Nanobody variants against a HicB-like antitoxin

The target is the HicB-like antitoxin of toxin-antitoxin system domain-containing protein.

Target sequence: MKTVLYRVILRPEPEGGYTAFVPTLPGCITYGADVDDAMAMAREAIELYVESLVAHGEEVPTEEGTLEYALTVNYAEAAGVNA

Starting nanobody, numbered sequentially along the chain: EVQLVESGGGLVQPGGSLTLSCAASGFTSEIVSMAWYRQAPGKKRELVAGIAPLDAIQHMDSVKGRFTISRDNAKNSVYLQMNSLRAEDTAVYYCAAATQTGGDLSFYWGQGTLVTVSS

The two are predicted to dock like this:
Amino acid sequence: MKTVLYRVILRPEPEGGYTAFVPTLPGCITYGADVDDAMAMAREAIELYVESLVAHGEEVPTEEGTLEYALTVNYAEAAGVNA
Amino acid sequence: EVQLVESGGGLVQPGGSLTLSCAASGFTSEIVSMAWYRQAPGKKRELVAGIAPLDAIQHMDSVKGRFTISRDNAKNSVYLQMNSLRAEDTAVYYCAAATQTGGDLSFYWGQGTLVTVSS
């Protein structure tokens, strides 16, 4: 048995709730009515996905060595210029 | 042109069964997952069941044991077998498909098929 960490991205939906997807597991996508529900659904979806990979003899992708950063950048919008 | 076409909806009595079908066409990228969603009037859209690579399947708790999702990769089609239908299953059911290229997720919806469970 191994413990693996995966990032989960929650995308808010216009009608409410969140689509949850896992970048390191292509096609691992689910949904929850709020953040807590979406995370619970995501945990189950990940577990089922990894179980299927193992059952099919496929390598389980990991995020080992992956770094994640958030960058704040500034940009200029068109502004009035006084001559 | 990308299309998802649902069929199989209709009127059924409680305890009855229906099979929903969805055929995908016009996709130029690999479809990595397909799913069924539903939305009842005045309620939020919710996932019913999803199928991912290597037949990794998730059902919402309220439909586990009653609904079964499957797909036919040769036909780019996904199915939802609905058994033991209840009044609360009444909704418009939407087929959905996702493609994923380089971390970009694209999500596509069908037009929906109405399922009405009423005595």

All structures and effects described here rest on computational prediction, not on measurement.

The first variant puts asparagine in place of Ser33, a CDR1 residue that lies against the target's loop residue Gly27. Predicted binding is much stronger. Asn33 keeps that contact, adds a hydrogen bond to the Gly27 backbone and reaches target Ile29, while binder Leu105 gains contact with Ile29 and a main-chain hydrogen bond to target Arg11. Glycine leaves its backbone accessible, which probably suits the longer polar side chain. The mutation is carried forward.

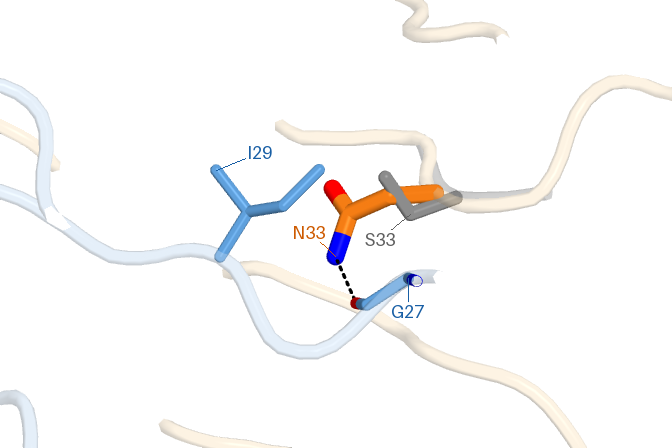
Asparagine in place of Ser33, with the old side chain gray, the new one orange, and target Gly27 and Ile29 blue. These views use one predicted model apiece and draw its polar contacts as dashes; a bond that most other predictions lack is treated as absent in the text.

Next comes arginine in place of Gln58 in CDR2. The glutamine hydrogen bonds to target Thr30, Glu44 and the backbone of Met41, and rests along the helix bearing Met41, Glu44, Ala45 and Leu48. This variant ranks far worse than the best design so far. Arg58 keeps the Thr30 bond and forms a salt bridge with Glu44, but the Met41 bond goes, as does binder Lys64's own salt bridge to Glu44. The new charge pair apparently cannot make up for a well-fitted amide.

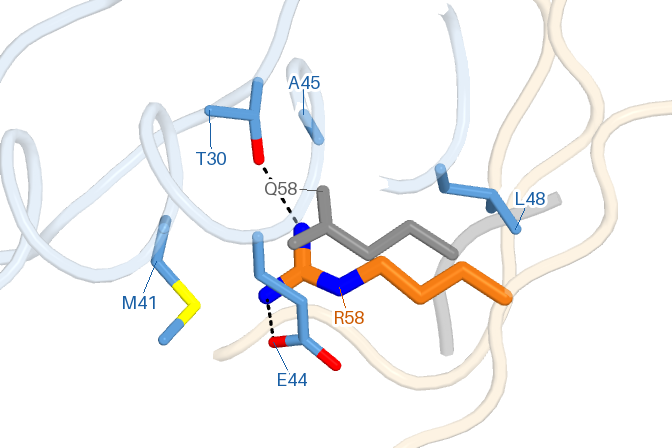
Arginine in place of Gln58, with target Thr30, Met41, Glu44, Ala45 and Leu48.

Phenylalanine in place of Gln58 exchanges the same links to the target's strand and helix for an aromatic ring. The predicted effect is strongly negative, and the nanobody can no longer be placed reliably on the target. The ring cannot make the amide's hydrogen bonds and may also be too bulky.

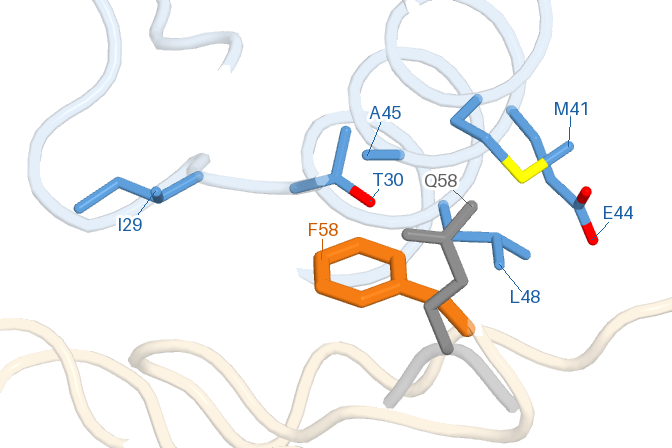
Phenylalanine in place of Gln58, with target residues including Thr30, Met41 and Glu44.

In CDR1, proline goes in place of Val32, which touches target Gly27. The mutation is predicted to be very harmful, leaving no dependable model of the complex. Proline restricts the backbone and removes its amide hydrogen, so it may distort the loop that presents binder Asn33.

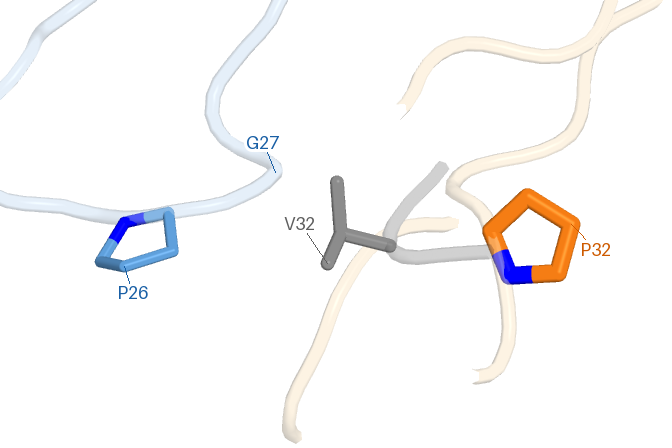
Proline in place of Val32, overlaid on the earlier design's pose beside target Pro26 and Gly27.

Methionine in place of Gln100 alters a CDR3 residue that hydrogen bonds to the backbone of target Gly27. The ranking is essentially unchanged, and Gln100 stays. Met100 only grazes target Pro26, and binder Leu105 loses contact with target Ile29. The glutamine's hydrogen bond therefore seems dispensable.

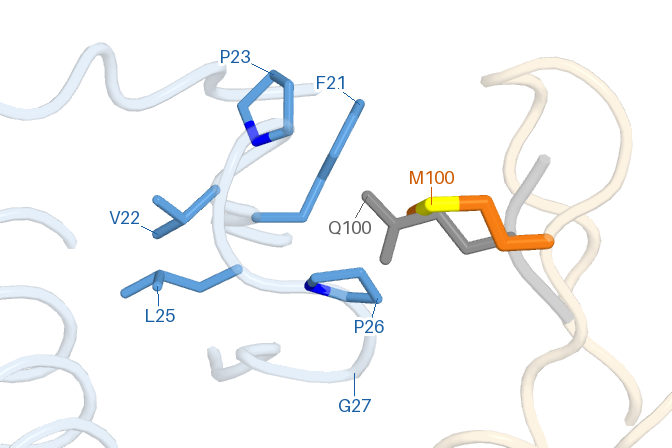
Methionine in place of Gln100, with target residues including Val22, Pro26 and Gly27.

Another variant has methionine in place of Gln58, the binder's hydrogen-bonding partner for target Thr30, Met41 and Glu44. Predicted binding is much weaker. Met58 still lies against target Glu44, Ala45 and Leu48 but makes none of those bonds, and binder Lys64 loses its salt bridge. Since methionine is close to glutamine in size, filling the space is probably not enough without the polar tip.

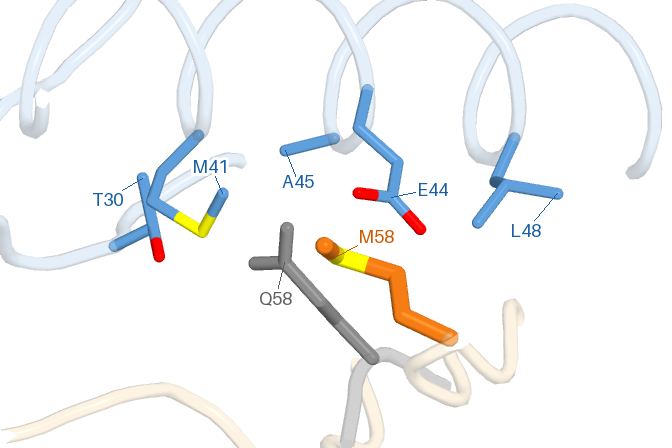
Methionine in place of Gln58, with target Thr30, Met41, Glu44, Ala45 and Leu48.

One position earlier in CDR2, lysine goes in place of Ile57, which has only marginal contact with target Leu48. The variant ranks better and becomes the best design so far. Lys57 is just as peripheral, so the contacts do not explain the gain. A charged side chain may simply suit this position better than a hydrophobic one.

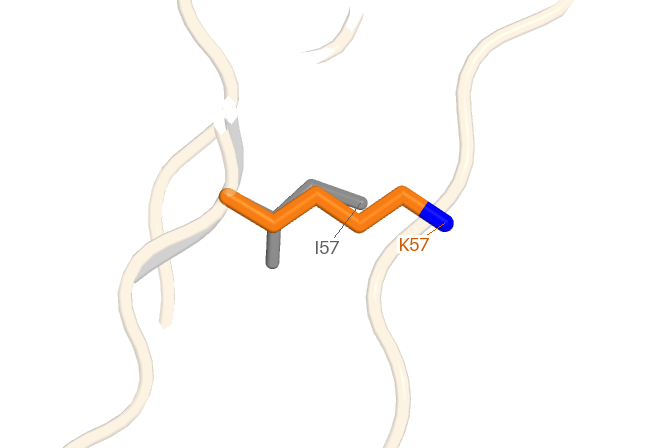
Lysine in place of Ile57, with no target residue near enough to be drawn.

With Asn33 and Lys57 both in the binder, phenylalanine is tried again in place of Gln58, which still bonds to target Thr30, Met41 and Glu44. It ranks far worse here too, and no trustworthy binding arrangement emerges. The neighbouring lysine does not appear to relax the need for the amide.

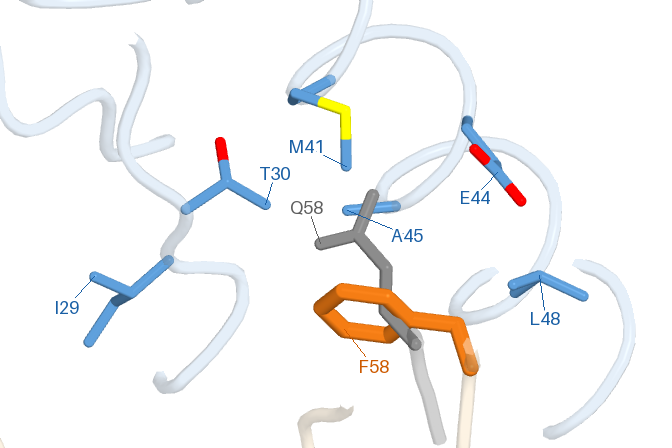
Phenylalanine in place of Gln58 in the Lys57 design, with target residues including Thr30, Glu44 and Leu48.

Methionine in place of Leu105 changes the CDR3 side chain that sits on target Phe21 and Ile29, both in strands. The swap is predicted to be harmless but brings no gain, so leucine remains. Met105 covers the same two residues, and its main chain bonds to target Arg11, as leucine's does in some of the models. A flexible hydrophobic chain of similar volume seems to serve this patch equally well.

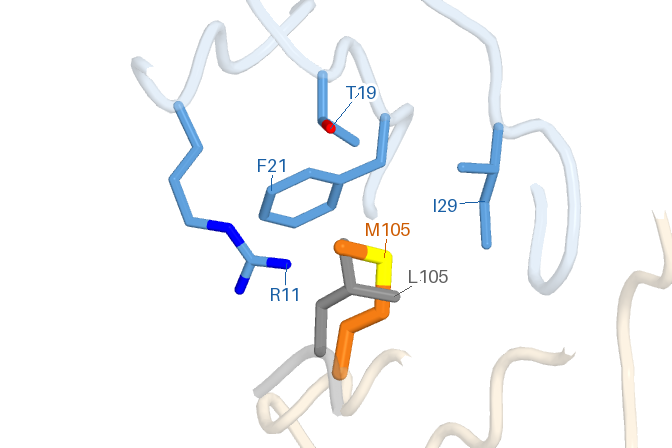
Methionine in place of Leu105, with target Arg11, Thr19, Phe21 and Ile29.

Back in CDR2, glutamine goes in place of Ala52, which meets target Tyr49. The predicted effect is neutral, and the mutation is not kept. Gln52 touches target Cys28, Ala45 and Tyr49 and hydrogen bonds to the Ala45 backbone, while binder Leu54 loses contact with target Glu58. The added contacts may be offset by the cost of accommodating a longer polar chain.

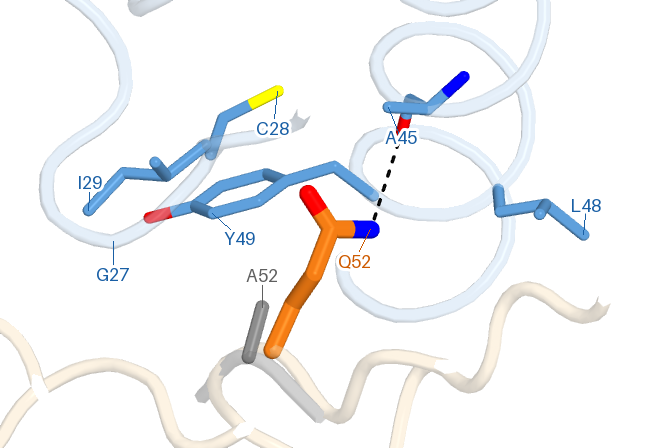
Glutamine in place of Ala52, with target residues including Cys28, Ala45 and Tyr49.

Tyrosine in place of Gln58 offers a ring with a hydroxyl where the amide bonds to target Thr30, Met41 and Glu44. Predicted binding is far weaker, and the position of the nanobody becomes uncertain. A single hydroxyl at the end of a rigid ring presumably cannot reproduce the geometry of those bonds.

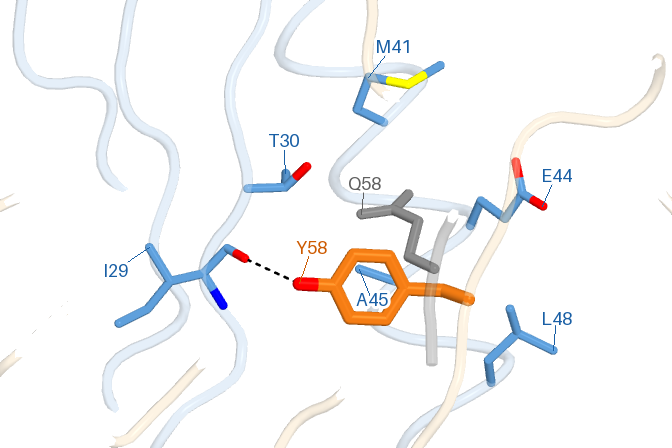
Tyrosine in place of Gln58, with target residues including Thr30, Met41 and Glu44.

Proline in place of Val32, next to target Gly27, is now tested in the design carrying Lys57. Once more the predicted effect is strongly negative. There is no reliable complex to inspect, but the repeated result fits the idea that CDR1 needs a backbone shape that proline disturbs.

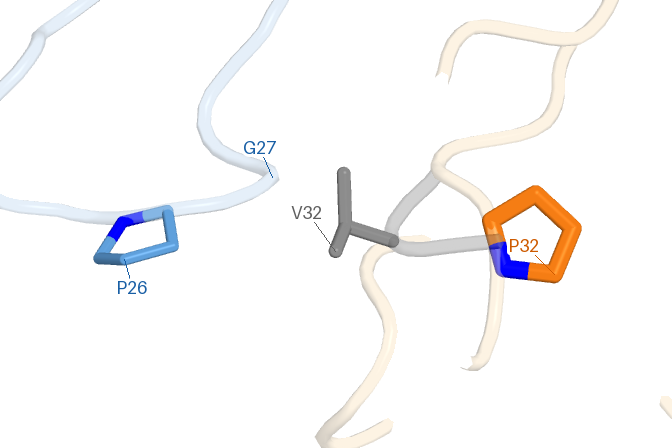
Proline in place of Val32 in the Lys57 design, overlaid on the earlier pose beside target Pro26 and Gly27.

Leucine in place of Phe107 removes a CDR3 ring that leans on target Ile29. This mutation is predicted to be helpful, and it joins Asn33 and Lys57 in the best design so far. Leu107 gives up the Ile29 contact and merely brushes target Arg11, Glu13 and Thr19, so direct contacts offer no explanation. Perhaps the smaller side chain lets CDR3 settle more easily against the strands.

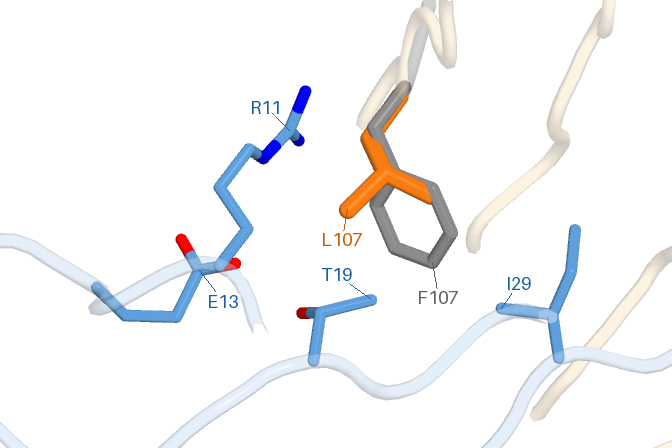
Leucine in place of Phe107, with target Arg11, Glu13, Thr19 and Ile29.

On this background, arginine again goes in place of Gln58, whose bonds to target Thr30, Met41 and Glu44 are intact. The variant ranks far worse. This time Arg58 keeps both the Thr30 and Met41 bonds and forms a salt bridge with Glu44, but contacts shift elsewhere, and the binder's framework residue Leu47 comes away from target Thr30 and Tyr31. Both arginine variants rearrange the surrounding interface, suggesting that the longer side chain fits only at its neighbours' expense.

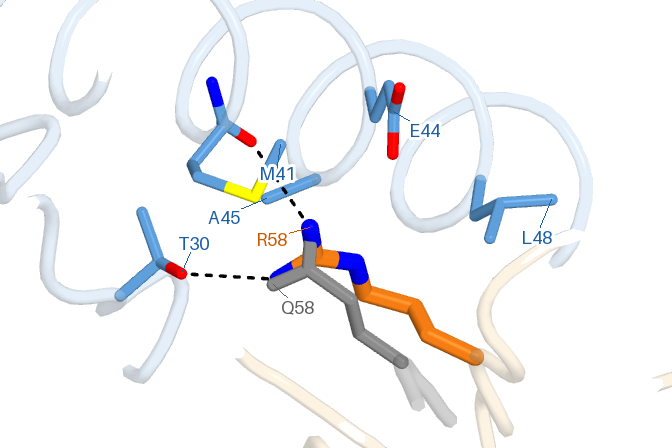
Arginine in place of Gln58 in the Leu107 design, with target Thr30, Met41, Glu44, Ala45 and Leu48.

Proline in place of Leu107 changes a binder residue with only glancing contacts to target Arg11, Glu13 and Thr19. It is predicted to be very harmful, and the model settles on no convincing complex. With so little direct contact to lose, the likelier cause is a change in the CDR3 backbone, which also carries Leu105.

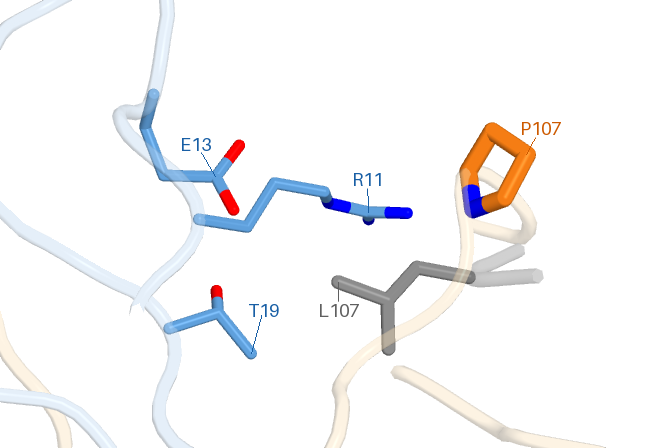
Proline in place of Leu107, overlaid on the earlier design's pose beside target Arg11, Glu13 and Thr19.

In CDR1, tyrosine goes in place of Asn33, which touches target Gly27 and Ile29 and bonds to the Gly27 backbone. Predicted binding is about the same, so asparagine is retained. Tyr33 touches both residues and bonds to the backbone of Ile29 instead. What seems to count is reaching Ile29 and making a hydrogen bond to the target's main chain, neither of which the original serine does.

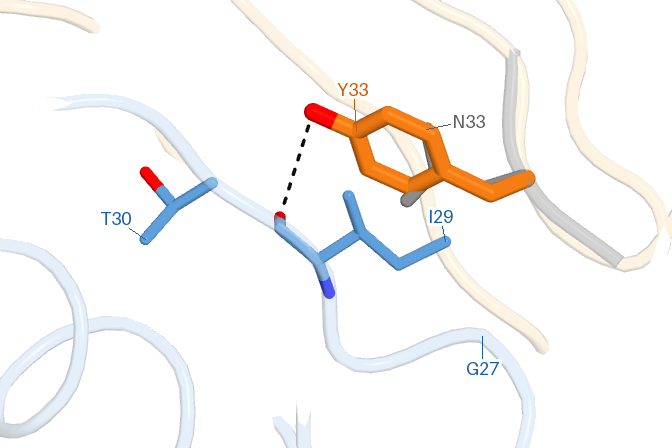
Tyrosine in place of Asn33, with target Gly27, Ile29 and Thr30.

Phenylalanine in place of Leu105 enlarges the binder's side chain over target Phe21 and Ile29. The variant ranks far worse. Phe105 keeps both contacts and the main-chain bond to target Arg11, and the only loss is between binder Leu47 and target Thr30, which hardly explains so large a drop. Given that methionine is tolerated, the ring may be too bulky or rigid.

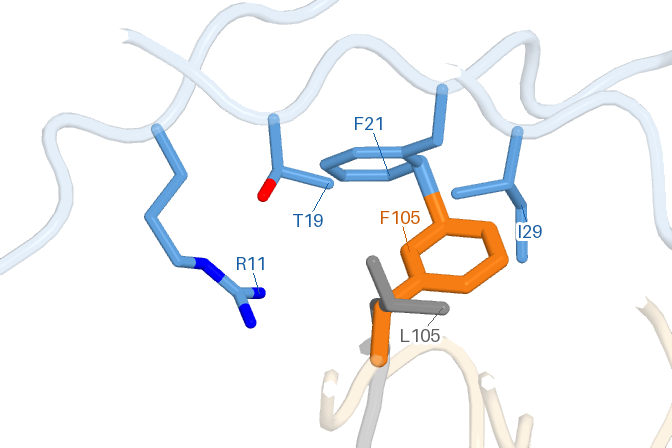
Phenylalanine in place of Leu105, with target Arg11, Thr19, Phe21 and Ile29.

Lysine in place of Ala56 lengthens a CDR2 residue that sits just within reach of Leu48, Tyr49 and Ser52 on the target's helix. The predicted effect is strongly negative, with no well-defined binding mode. Unlike neighbouring position 57, this site may leave a long, charged chain too little room beside the helix.

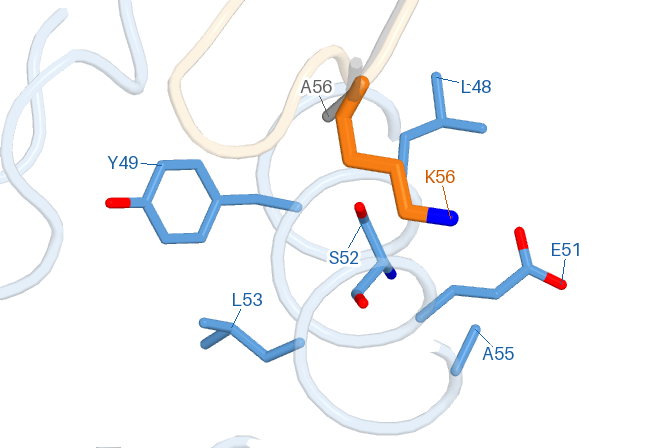
Lysine in place of Ala56, overlaid on the earlier design's pose with target residues including Leu48, Tyr49 and Ser52.

The best design overall has asparagine in place of Ser33, lysine in place of Ile57 and leucine in place of Phe107. It ranks far better than the starting nanobody, and its interface is predicted with confidence.

Final sequence: EVQLVESGGGLVQPGGSLTLSCAASGFTSEIVNMAWYRQAPGKKRELVAGIAPLDAKQHMDSVKGRFTISRDNAKNSVYLQMNSLRAEDTAVYYCAAATQTGGDLSLYWGQGTLVTVSS

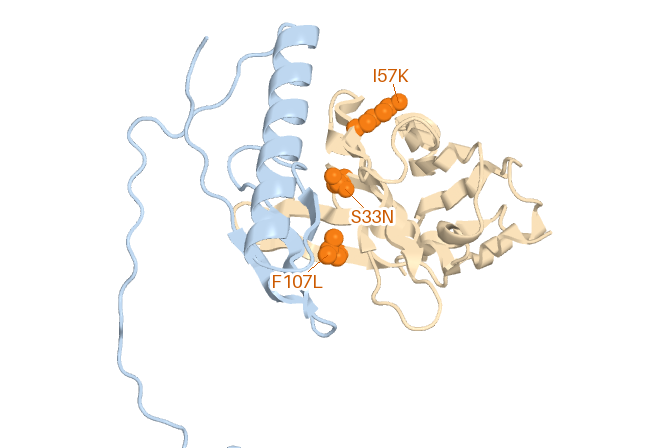
The whole final complex, with the target pale blue, the binder pale orange and the side chains that differ from the start as orange spheres.

Against this target, the predictions favor a binder with well-placed neutral polar groups. Glutamine at position 58 links the target's Thr30 strand to Met41 and Glu44 on the helix, and arginine, methionine, phenylalanine and tyrosine all rank far below it. Position 33 does best with a side chain, asparagine or tyrosine, that reaches target Ile29 and hydrogen bonds to the nearby backbone. Position 105 favors leucine or methionine over target Phe21 and Ile29. Binder Pro53 and Leu54 on the helix, and framework Tyr37, Leu47 and Lys64, also contribute contacts in the model, though no variant tests them.

At the margins of the interface, the predictions prefer lysine to isoleucine at binder position 57 and leucine to phenylalanine at 107, while glutamine at 52 and methionine at 100 make little difference. They argue against replacing Gln58, and against proline at 32 or 107, phenylalanine at 105 and lysine at 56. An extra contact or salt bridge does not by itself mean stronger predicted binding.